# Designing an antibody against a P-II family nitrogen regulator

The target is a P-II family nitrogen regulator from an Omnitrophica bacterium: MELLIIILNREDYLQKILSLLVEAGVKGATIINSEGLGHFLAYEVPIFAGLRHLIGERKGANRTILAVIEEEVFSKFKELLHEEEIDFTQSQTGIIVTIPIKEVIKHKP

The starting antibody Fv, numbered sequentially along each chain, is: VH: QVQLVQSGAEVKKPGSSVKVSCKASGYTFTDYRIHWVRQAPGQGLEWMGWIFAKHDLTQYNEKFKGRVTITADKSTSTAYMELSSLRSEDTAVYYCARSQGGLAYWGQGTTVTVSS VL: DIQMTQSPSSLSASVGDRVTITCKASQNIYEFLAWYQQKPGKAPKSLISSKGKLQSGVPSRFSGSGSGTDFTLTISSLQPEDFATYFCQQLLVLPLTFGQGTKVEIK

Computed backbone of the complex, before any changes:
Amino acid sequence: MELLIIILNREDYLQKILSLLVEAGVKGATIINSEGLGHFLAYEVPIFAGLRHLIGERKGANRTILAVIEEEVFSKFKELLHEEEIDFTQSQTGIIVTIPIKEVIKHKP
Amino acid sequence: QVQLVQSGAEVKKPGSSVKVSCKASGYTFTDYRIHWVRQAPGQGLEWMGWIFAKHDLTQYNEKFKGRVTITADKSTSTAYMELSSLRSEDTAVYYCARSQGGLAYWGQGTTVTVSS
Amino acid sequence: DIQMTQSPSSLSASVGDRVTITCKASQNIYEFLAWYQQKPGKAPKSLISSKGKLQSGVPSRFSGSGSGTDFTLTISSLQPEDFATYFCQQLLVLPLTFGQGTKVEIK
Repeated sequence: MELLIIILNREDYLQKILSLLVEAGVKGATIINSEGLGHFLAYEVPIFAGLRHLIGERKGANRTILAVIEEEVFSKFKELLHEEEIDFTQSQTGIIVTIPIKEVIKHKP
Repeated sequence: QVQLVQSGAEVKKPGSSVKVSCKASGYTFTDYRIHWVRQAPGQGLEWMGWIFAKHDLTQYNEKFKGRVTITADKSTSTAYMELSSLRSEDTAVYYCARSQGGLAYWGQGTTVTVSS
Repeated sequence: DIQMTQSPSSLSASVGDRVTITCKASQNIYEFLAWYQQKPGKAPKSLISSKGKLQSGVPSRFSGSGSGTDFTLTISSLQPEDFATYFCQQLLVLPLTFGQGTKVEIK
């Protein structure tokens, strides 16, 4: 079991990424409205306003997706992303991280 | 170069089944999904489903739920689509296609004719 | 299901003409749309993949534009080999629905 963390800067990718997670067999996910440090500094801290040239519009806030998944689900998801040409190594897309889970307590369907 | 070669035309009676094959070459078969799309005479294109052979993962158009089965043989790099309980309205050309940001590569098509 | 509506259903044009074909989605599909060309008796051929990407080997006279619900395929200078039927397909959610097609005929 792994905790999947997706930090997504491309709002236009959100629905597609969620669809691919479902297709890969994810059973549930939580979507959080979030903001990156660079975006916060550029728009909320005046001495860093020059960063706006690097990060663009104020709408650059991001989304964070959390899901508890099997390793097989993550493997499927990565390959679906590749096939759909959604590339997290591209600038301003986001970050995907997985963390091993020691223990999970949840409803057993 | 990516190539998808399909099995030959079939004539079937109502109530029977048809199984169309799609042999892939020119790439690692298990790295990409194979989709199935059909086209009735003089009609548009209709998506039927896909298989991701590496994971034995399938998704189907609900319209065909219970009648379509999509499978793959990784050892021969071949995908199959089986449609059961055939009716005359299933007369169509059946295509396989490999996805990459869309349906990037297509087989030549397999004509299936359902008549009494 | 997301409905894809193409217009016009057919058109007549001459070699050298600029041709535009539109595709409307029943809901926002962002930029997840592809375009295909089909000649009589042949399999469809991919022209434009998701996010407006021109496929390898497709002439640069073909271009796709639009996002959200309204999309356009443009052929900047129609050639004799471009007389065919064109389909759009949404790639956002299953089932992956197609438009009904636009036939481009010789005037």

However plausible they seem, all structures and binding effects here are computed rather than measured.

## Step 1: heavy-chain L57Y/L103F, light-chain E31Q

You need a binder at least as good as the starting design. Is this variant predicted to clear that bar?

Yes, it surpasses it and becomes the working design. In CDR-H2, L57 only grazes the target, whereas Y57 hydrogen-bonds to the backbone of target E23 and rests against A24 and K76. In CDR-L1, Q31 replaces a likely repulsion from target D12 with a hydrogen bond. Either could explain the gain. CDR-H3 position 103 makes no steady contact before or after.

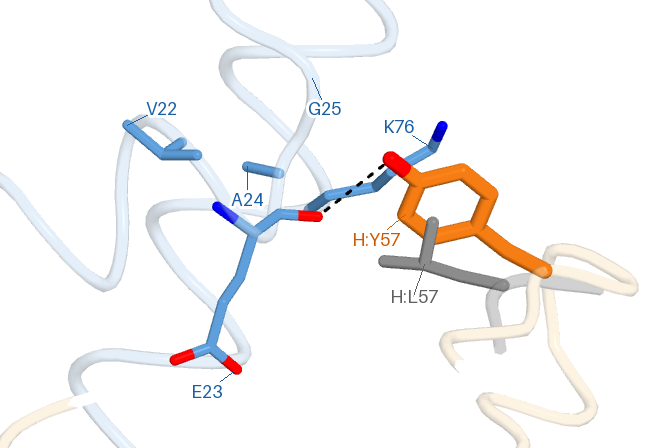
Heavy-chain L57Y near target E23, A24 and K76, with the old side chain gray, the new one orange and target residues blue. Each close-up shows one of several predicted models, with close polar atoms joined by dashes; some don't hold up in repeat predictions, and the text doesn't count them.

## Step 2: heavy-chain F52I/H55N, light-chain L92N

Would you expect these changes to help the binder engage the target?

No, they should hinder it badly. In CDR-H2, I52 touches target K76 instead of E79 and L80, and N55 loses histidine's hydrogen bond to E79. In CDR-L3, N92 trades packing against target Q15 and K16 for a hydrogen bond to Q15. Lost packing probably costs more than that bond returns.

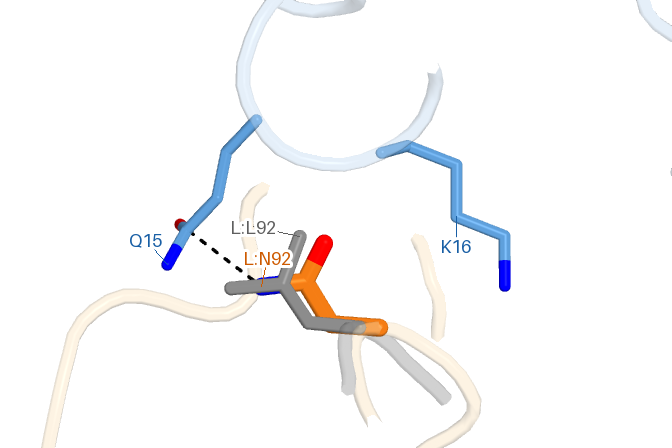
Light-chain L92N beside target Q15 and K16.

## Step 3: heavy-chain H55F, light-chain F32W

What is your verdict on this pair: tighter, looser or the same predicted binding?

Tighter, and both changes are kept. F55 gives up the hydrogen bond to target E79 but lies along S75, K76 and E79. In CDR-L1, W32 keeps target Y13 and K16 and also reaches I86. Broader ring contact plausibly helps at either site. Heavy-chain Q59 also gains a hydrogen bond to the backbone of target E23.

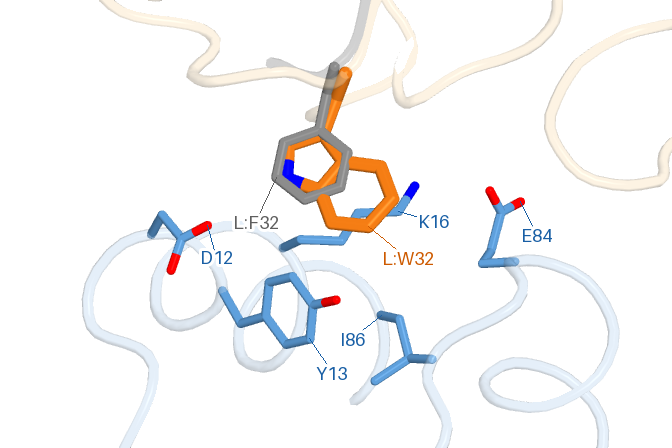
Light-chain F32W among target Y13, K16 and I86.

## Step 4: heavy-chain F52N/G101E

Is this variant predicted to bind less or more avidly than the working design?

Far less avidly. N52 hydrogen-bonds to target E79 but abandons phenylalanine's packing on E79 and L80. In CDR-H3, E101 keeps glycine's backbone bond to target E83 while bringing a negative charge close to E85. Both lost hydrophobic contact and repulsion may contribute.

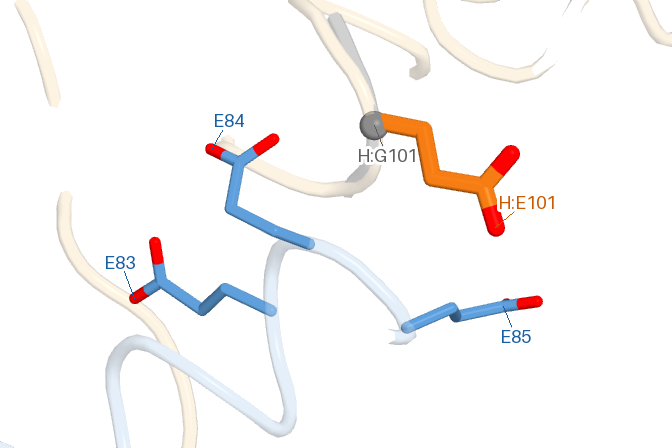
Heavy-chain G101E beside target E83, E84 and E85.

## Step 5: heavy-chain K54R/F55L, light-chain K51Y

Is this variant predicted to improve on the working design?

No, it is a large setback. In CDR-H2, R54 preserves the salt bridge to target E79, but the smaller L55 loses S75. In CDR-L2, Y51 replaces lysine's hydrogen bonds to target Y13 and the E85 backbone with one to the E84 backbone, plus packing on E85. Heavy-chain G101 also loses its backbone bond to target E83. Removing a positive charge beside this acidic stretch may be part of the cost.

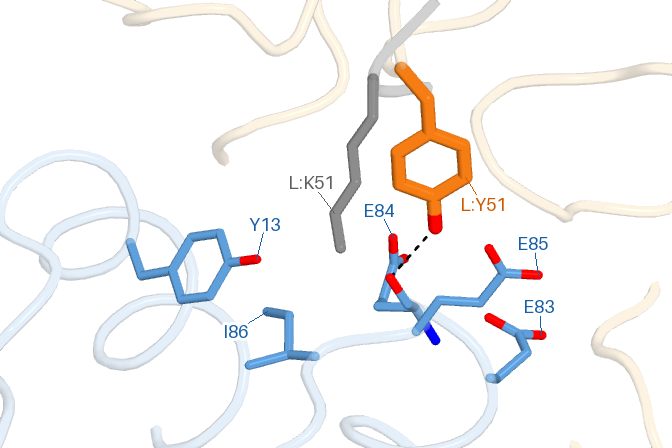
Light-chain K51Y near target Y13, E84 and E85.

## Step 6: heavy-chain Y32P/Q100T, light-chain L94Y

Suppose you introduce these changes. What happens to predicted binding?

It decreases. In CDR-H1, P32 loses most of tyrosine's contact with target E83, while T100 in CDR-H3 settles against E85, which glutamine only brushed. In CDR-L3, Y94 adds a hydrogen bond to target E23, but heavy-chain W50 and Q59 lose theirs. The new ring may displace existing partners.

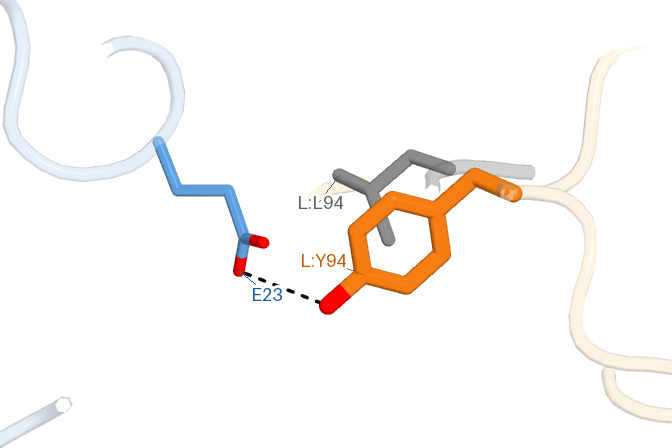
Light-chain L94Y beside target E23.

## Step 7: heavy-chain D31L/Y32M/Y57R

Is this variant predicted to be at least as good as the working design?

No, it falls far short. In CDR-H1, position 31 remains marginal, and M32 touches target E83 as tyrosine did. R57 still hydrogen-bonds to the target backbone, at V22 and E23 rather than E23 and G25, but places a positive charge near K76. That repulsion is a plausible cause, though it is not isolated.

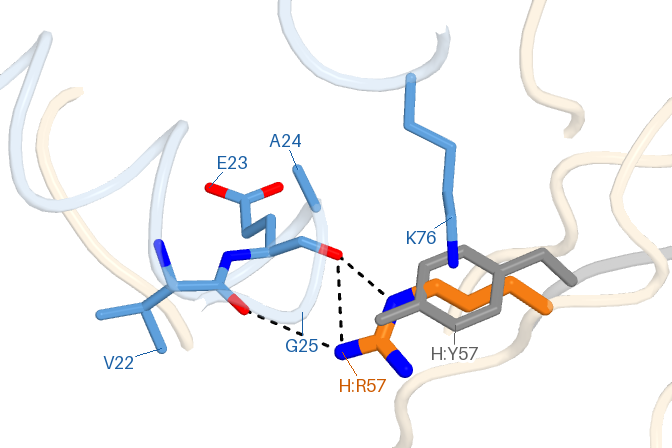
Heavy-chain Y57R near target V22, E23, G25 and K76.

## Step 8: heavy-chain Y57F, light-chain K53L

Should these changes help the binder engage the target?

No, they are expected to hinder it. F57 still lies against target A24 and K76, but without the hydroxyl it loses the hydrogen bonds to the E23 and G25 backbone. CDR-L2 position 53 has no steady contact either way. The hydroxyl is the likelier explanation, although losing lysine's charge could also matter.

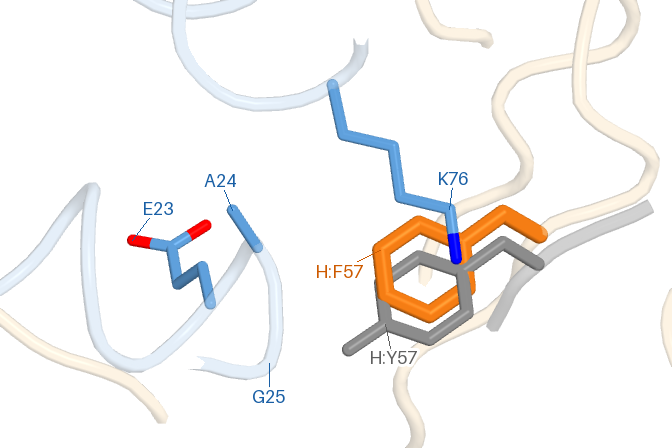
Heavy-chain Y57F near target E23, A24, G25 and K76.

## Step 9: heavy-chain R33F/Q59M, light-chain L91Y

Is the modelled binding tighter, looser or the same?

Much looser, and the antibody adopts a different pose. R33 in CDR-H1 forms salt bridges with target E23, E83 and E84, whereas F33 sits against S19 and V22. M59 in CDR-H2 loses the bond to the target E23 backbone, while Y91 in CDR-L3 keeps leucine's backbone bond to K16. The arginine probably anchors the original pose.

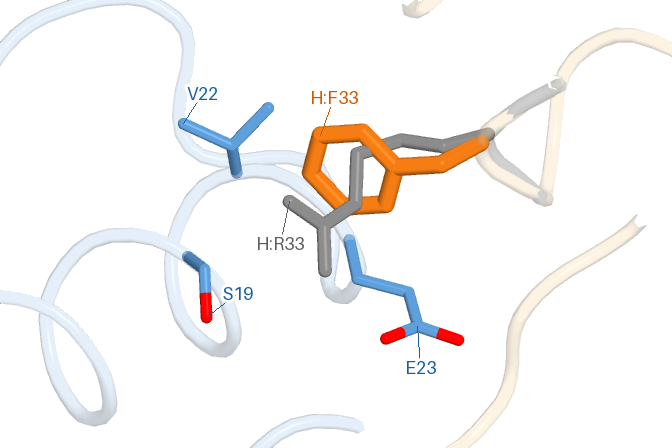
Heavy-chain R33F near target S19, V22 and E23, with the old binder laid onto the new pose.

## Step 10: heavy-chain Q59Y, light-chain Y30R

Would you expect this variant to bind less or more avidly than the working design?

About equally avidly in the prediction, so the working design stands. Y59 swaps a hydrogen bond to the target E23 backbone for packing on that residue. In CDR-L1, R30 only skims target E11, D12 and Q15, where tyrosine lay against the latter two. Both positions seem tolerant, unless their effects cancel.

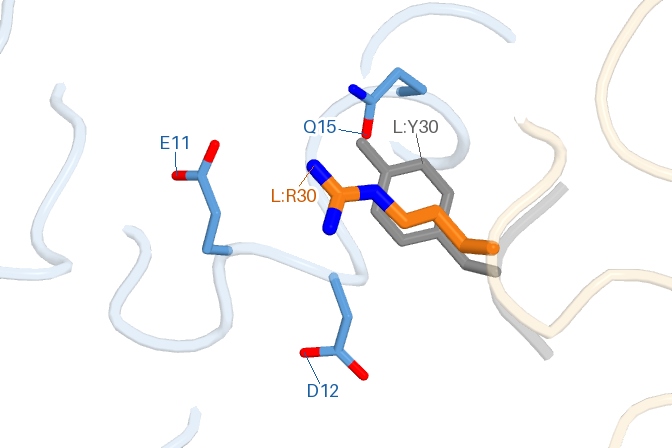
Light-chain Y30R near target E11, D12 and Q15.

## Step 11: heavy-chain R33Y/F52Y, light-chain Y30R

Do these changes make for a better predicted binder?

No, a far worse one, with no reliable placement on the target and so no new contacts to interpret. Y30R was tolerated in step 10, which points toward the heavy-chain changes. Tyrosine cannot form R33's salt bridges, and Y52 adds a hydroxyl where phenylalanine met the hydrophobic target L80.

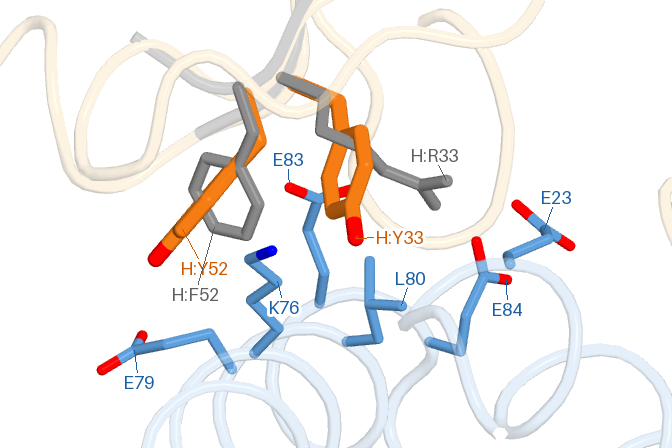
Heavy-chain R33Y/F52Y laid onto the earlier design's pose, near target E23, E79, L80, E83 and E84.

## Step 12: light-chain W32F/L92F/L94Y

If you introduce these three changes, what happens to predicted binding?

It drops sharply. F32 touches the same target residues as tryptophan, with a smaller ring. F92 still packs against target Q15 and K16, but its backbone bond moves from S19 to K16. As in step 6, Y94 bonds to target E23 while heavy-chain W50 and Q59 let go, again suggesting crowding. The contacts do not fully explain so large a drop.

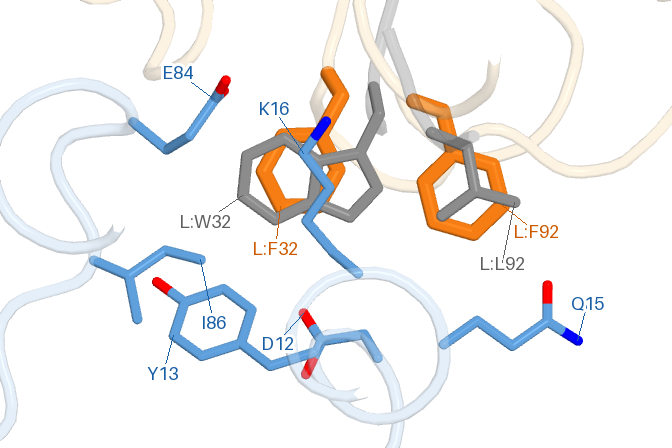
Light-chain W32F/L92F near target Y13, Q15, K16 and I86.

## Step 13: heavy-chain Y57M/S99R, light-chain W32F

You need to at least match the working design. Is this variant predicted to do so?

No, it falls short. M57 retains only target K76, losing tyrosine's backbone hydrogen bonds. In CDR-H3, R99 replaces serine's hydrogen bond to target E83 with packing there and a salt bridge to E84, but approaches the positive K16. This time F32 misses target I86. Together, these costs seem to outweigh the new bridge.

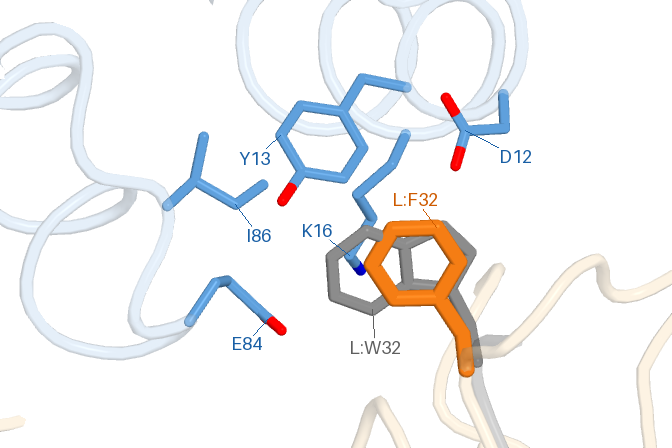
Light-chain W32F among target Y13, K16 and I86.

## Step 14: heavy-chain F52M, light-chain L33F/L96Y

Would you expect these changes to help engagement?

Yes, they should help, and all three join the working design. Flexible, hydrophobic M52 keeps target E79 and L80 and adds K76. In CDR-L3, Y96 hydrogen-bonds to target E23 where leucine made no steady contact, and heavy-chain W50 and Q59 keep their bonds. CDR-L1 position 33 has no steady contact with either side chain. Light-chain Y30 also gains a hydrogen bond to target Q15, and light-chain K53 a salt bridge to E85. No single change can be credited.

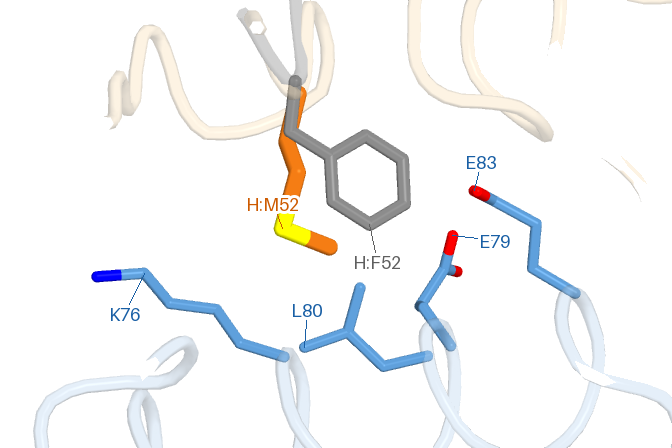
Heavy-chain F52M beside target K76, E79 and L80.

## Step 15: heavy-chain R33W/M52K

What is your call: tighter, looser or unchanged predicted binding?

Far looser. W33 still packs against target L80 and E83 and hydrogen-bonds to E83, but arginine's salt bridges vanish. K52 gains a bridge to target E79 while losing K76 and L80. One new ion pair apparently cannot replace the lost charge network and packing.

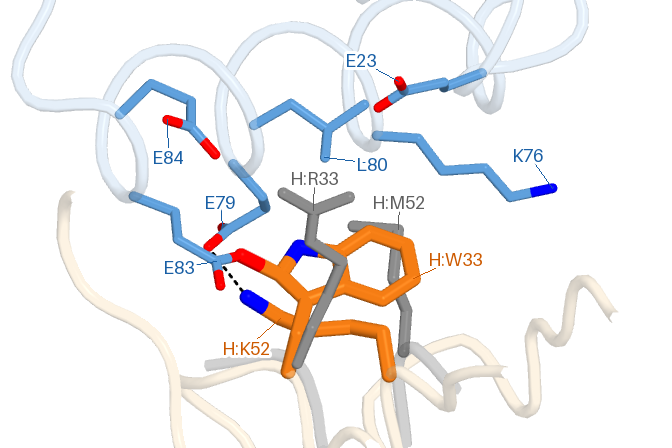
Heavy-chain R33W/M52K near target E23, E79, L80, E83 and E84.

## Step 16: heavy-chain F55Y/S99Y

Is this variant predicted to bind less or more avidly than the working design?

About equally avidly, so neither change is kept. Y55 preserves the ring's contacts with target E72, S75, K76 and E79 and adds a hydrogen bond to E79. Y99 trades serine's bond to target E83 for one to E84 and touches both. The extra contacts bring no evident gain, perhaps because polar groups must shed water to pair.

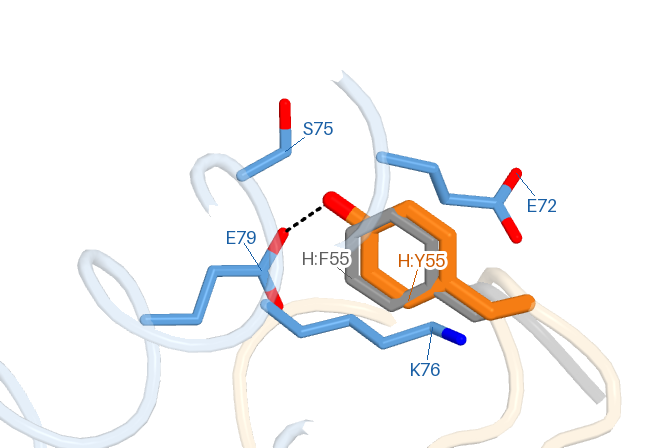
Heavy-chain F55Y along target E72, S75, K76 and E79.

## The overall best design

The step 14 design carries heavy-chain F52M/H55F/L57Y/L103F and light-chain E31Q/F32W/L33F/L96Y. It is predicted to bind far better than the start, with a confidently modelled interface.

Its sequence is: VH: QVQLVQSGAEVKKPGSSVKVSCKASGYTFTDYRIHWVRQAPGQGLEWMGWIMAKFDYTQYNEKFKGRVTITADKSTSTAYMELSSLRSEDTAVYYCARSQGGFAYWGQGTTVTVSS VL: DIQMTQSPSSLSASVGDRVTITCKASQNIYQWFAWYQQKPGKAPKSLISSKGKLQSGVPSRFSGSGSGTDFTLTISSLQPEDFATYFCQQLLVLPYTFGQGTKVEIK

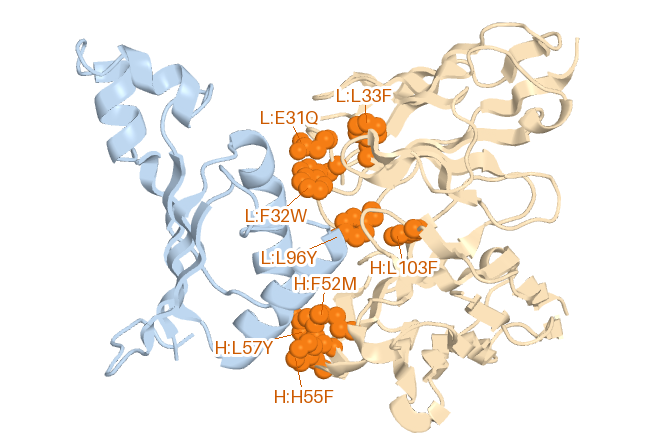
The final complex, with the target pale blue, the binder pale orange and side chains that differ from the start as orange spheres.

## What the target wants from a binder

Because changes always came in groups, preferences at single positions are inferences. Most consistently, the predictions favor arginine at heavy-chain 33, bridging target E23, E83 and E84. Every variant with an aromatic residue there fares far worse.

Along the target helix from E72 to L80, they favor methionine or phenylalanine at heavy-chain 52 to cover L80, a positive charge at 54 for E79, and phenylalanine or tyrosine at 55. Tyrosine at heavy-chain 57 combines packing with hydrogen bonds to the target backbone. Heavy-chain G101 adds a backbone bond to target E83.

On the light chain, they favor neutral, polar Q31 beside target D12, a broad W32 ring against Y13, K16 and I86, and lysine at 51 near E85. Leucine suits light-chain 92 and 94, while Y96 reaches target E23 without displacing its other partners.

The predictions argue against like charges near target D12, E85, K16 or K76, against trading packing for a lone polar contact, and against crowding target E23 with tyrosine at light-chain 94.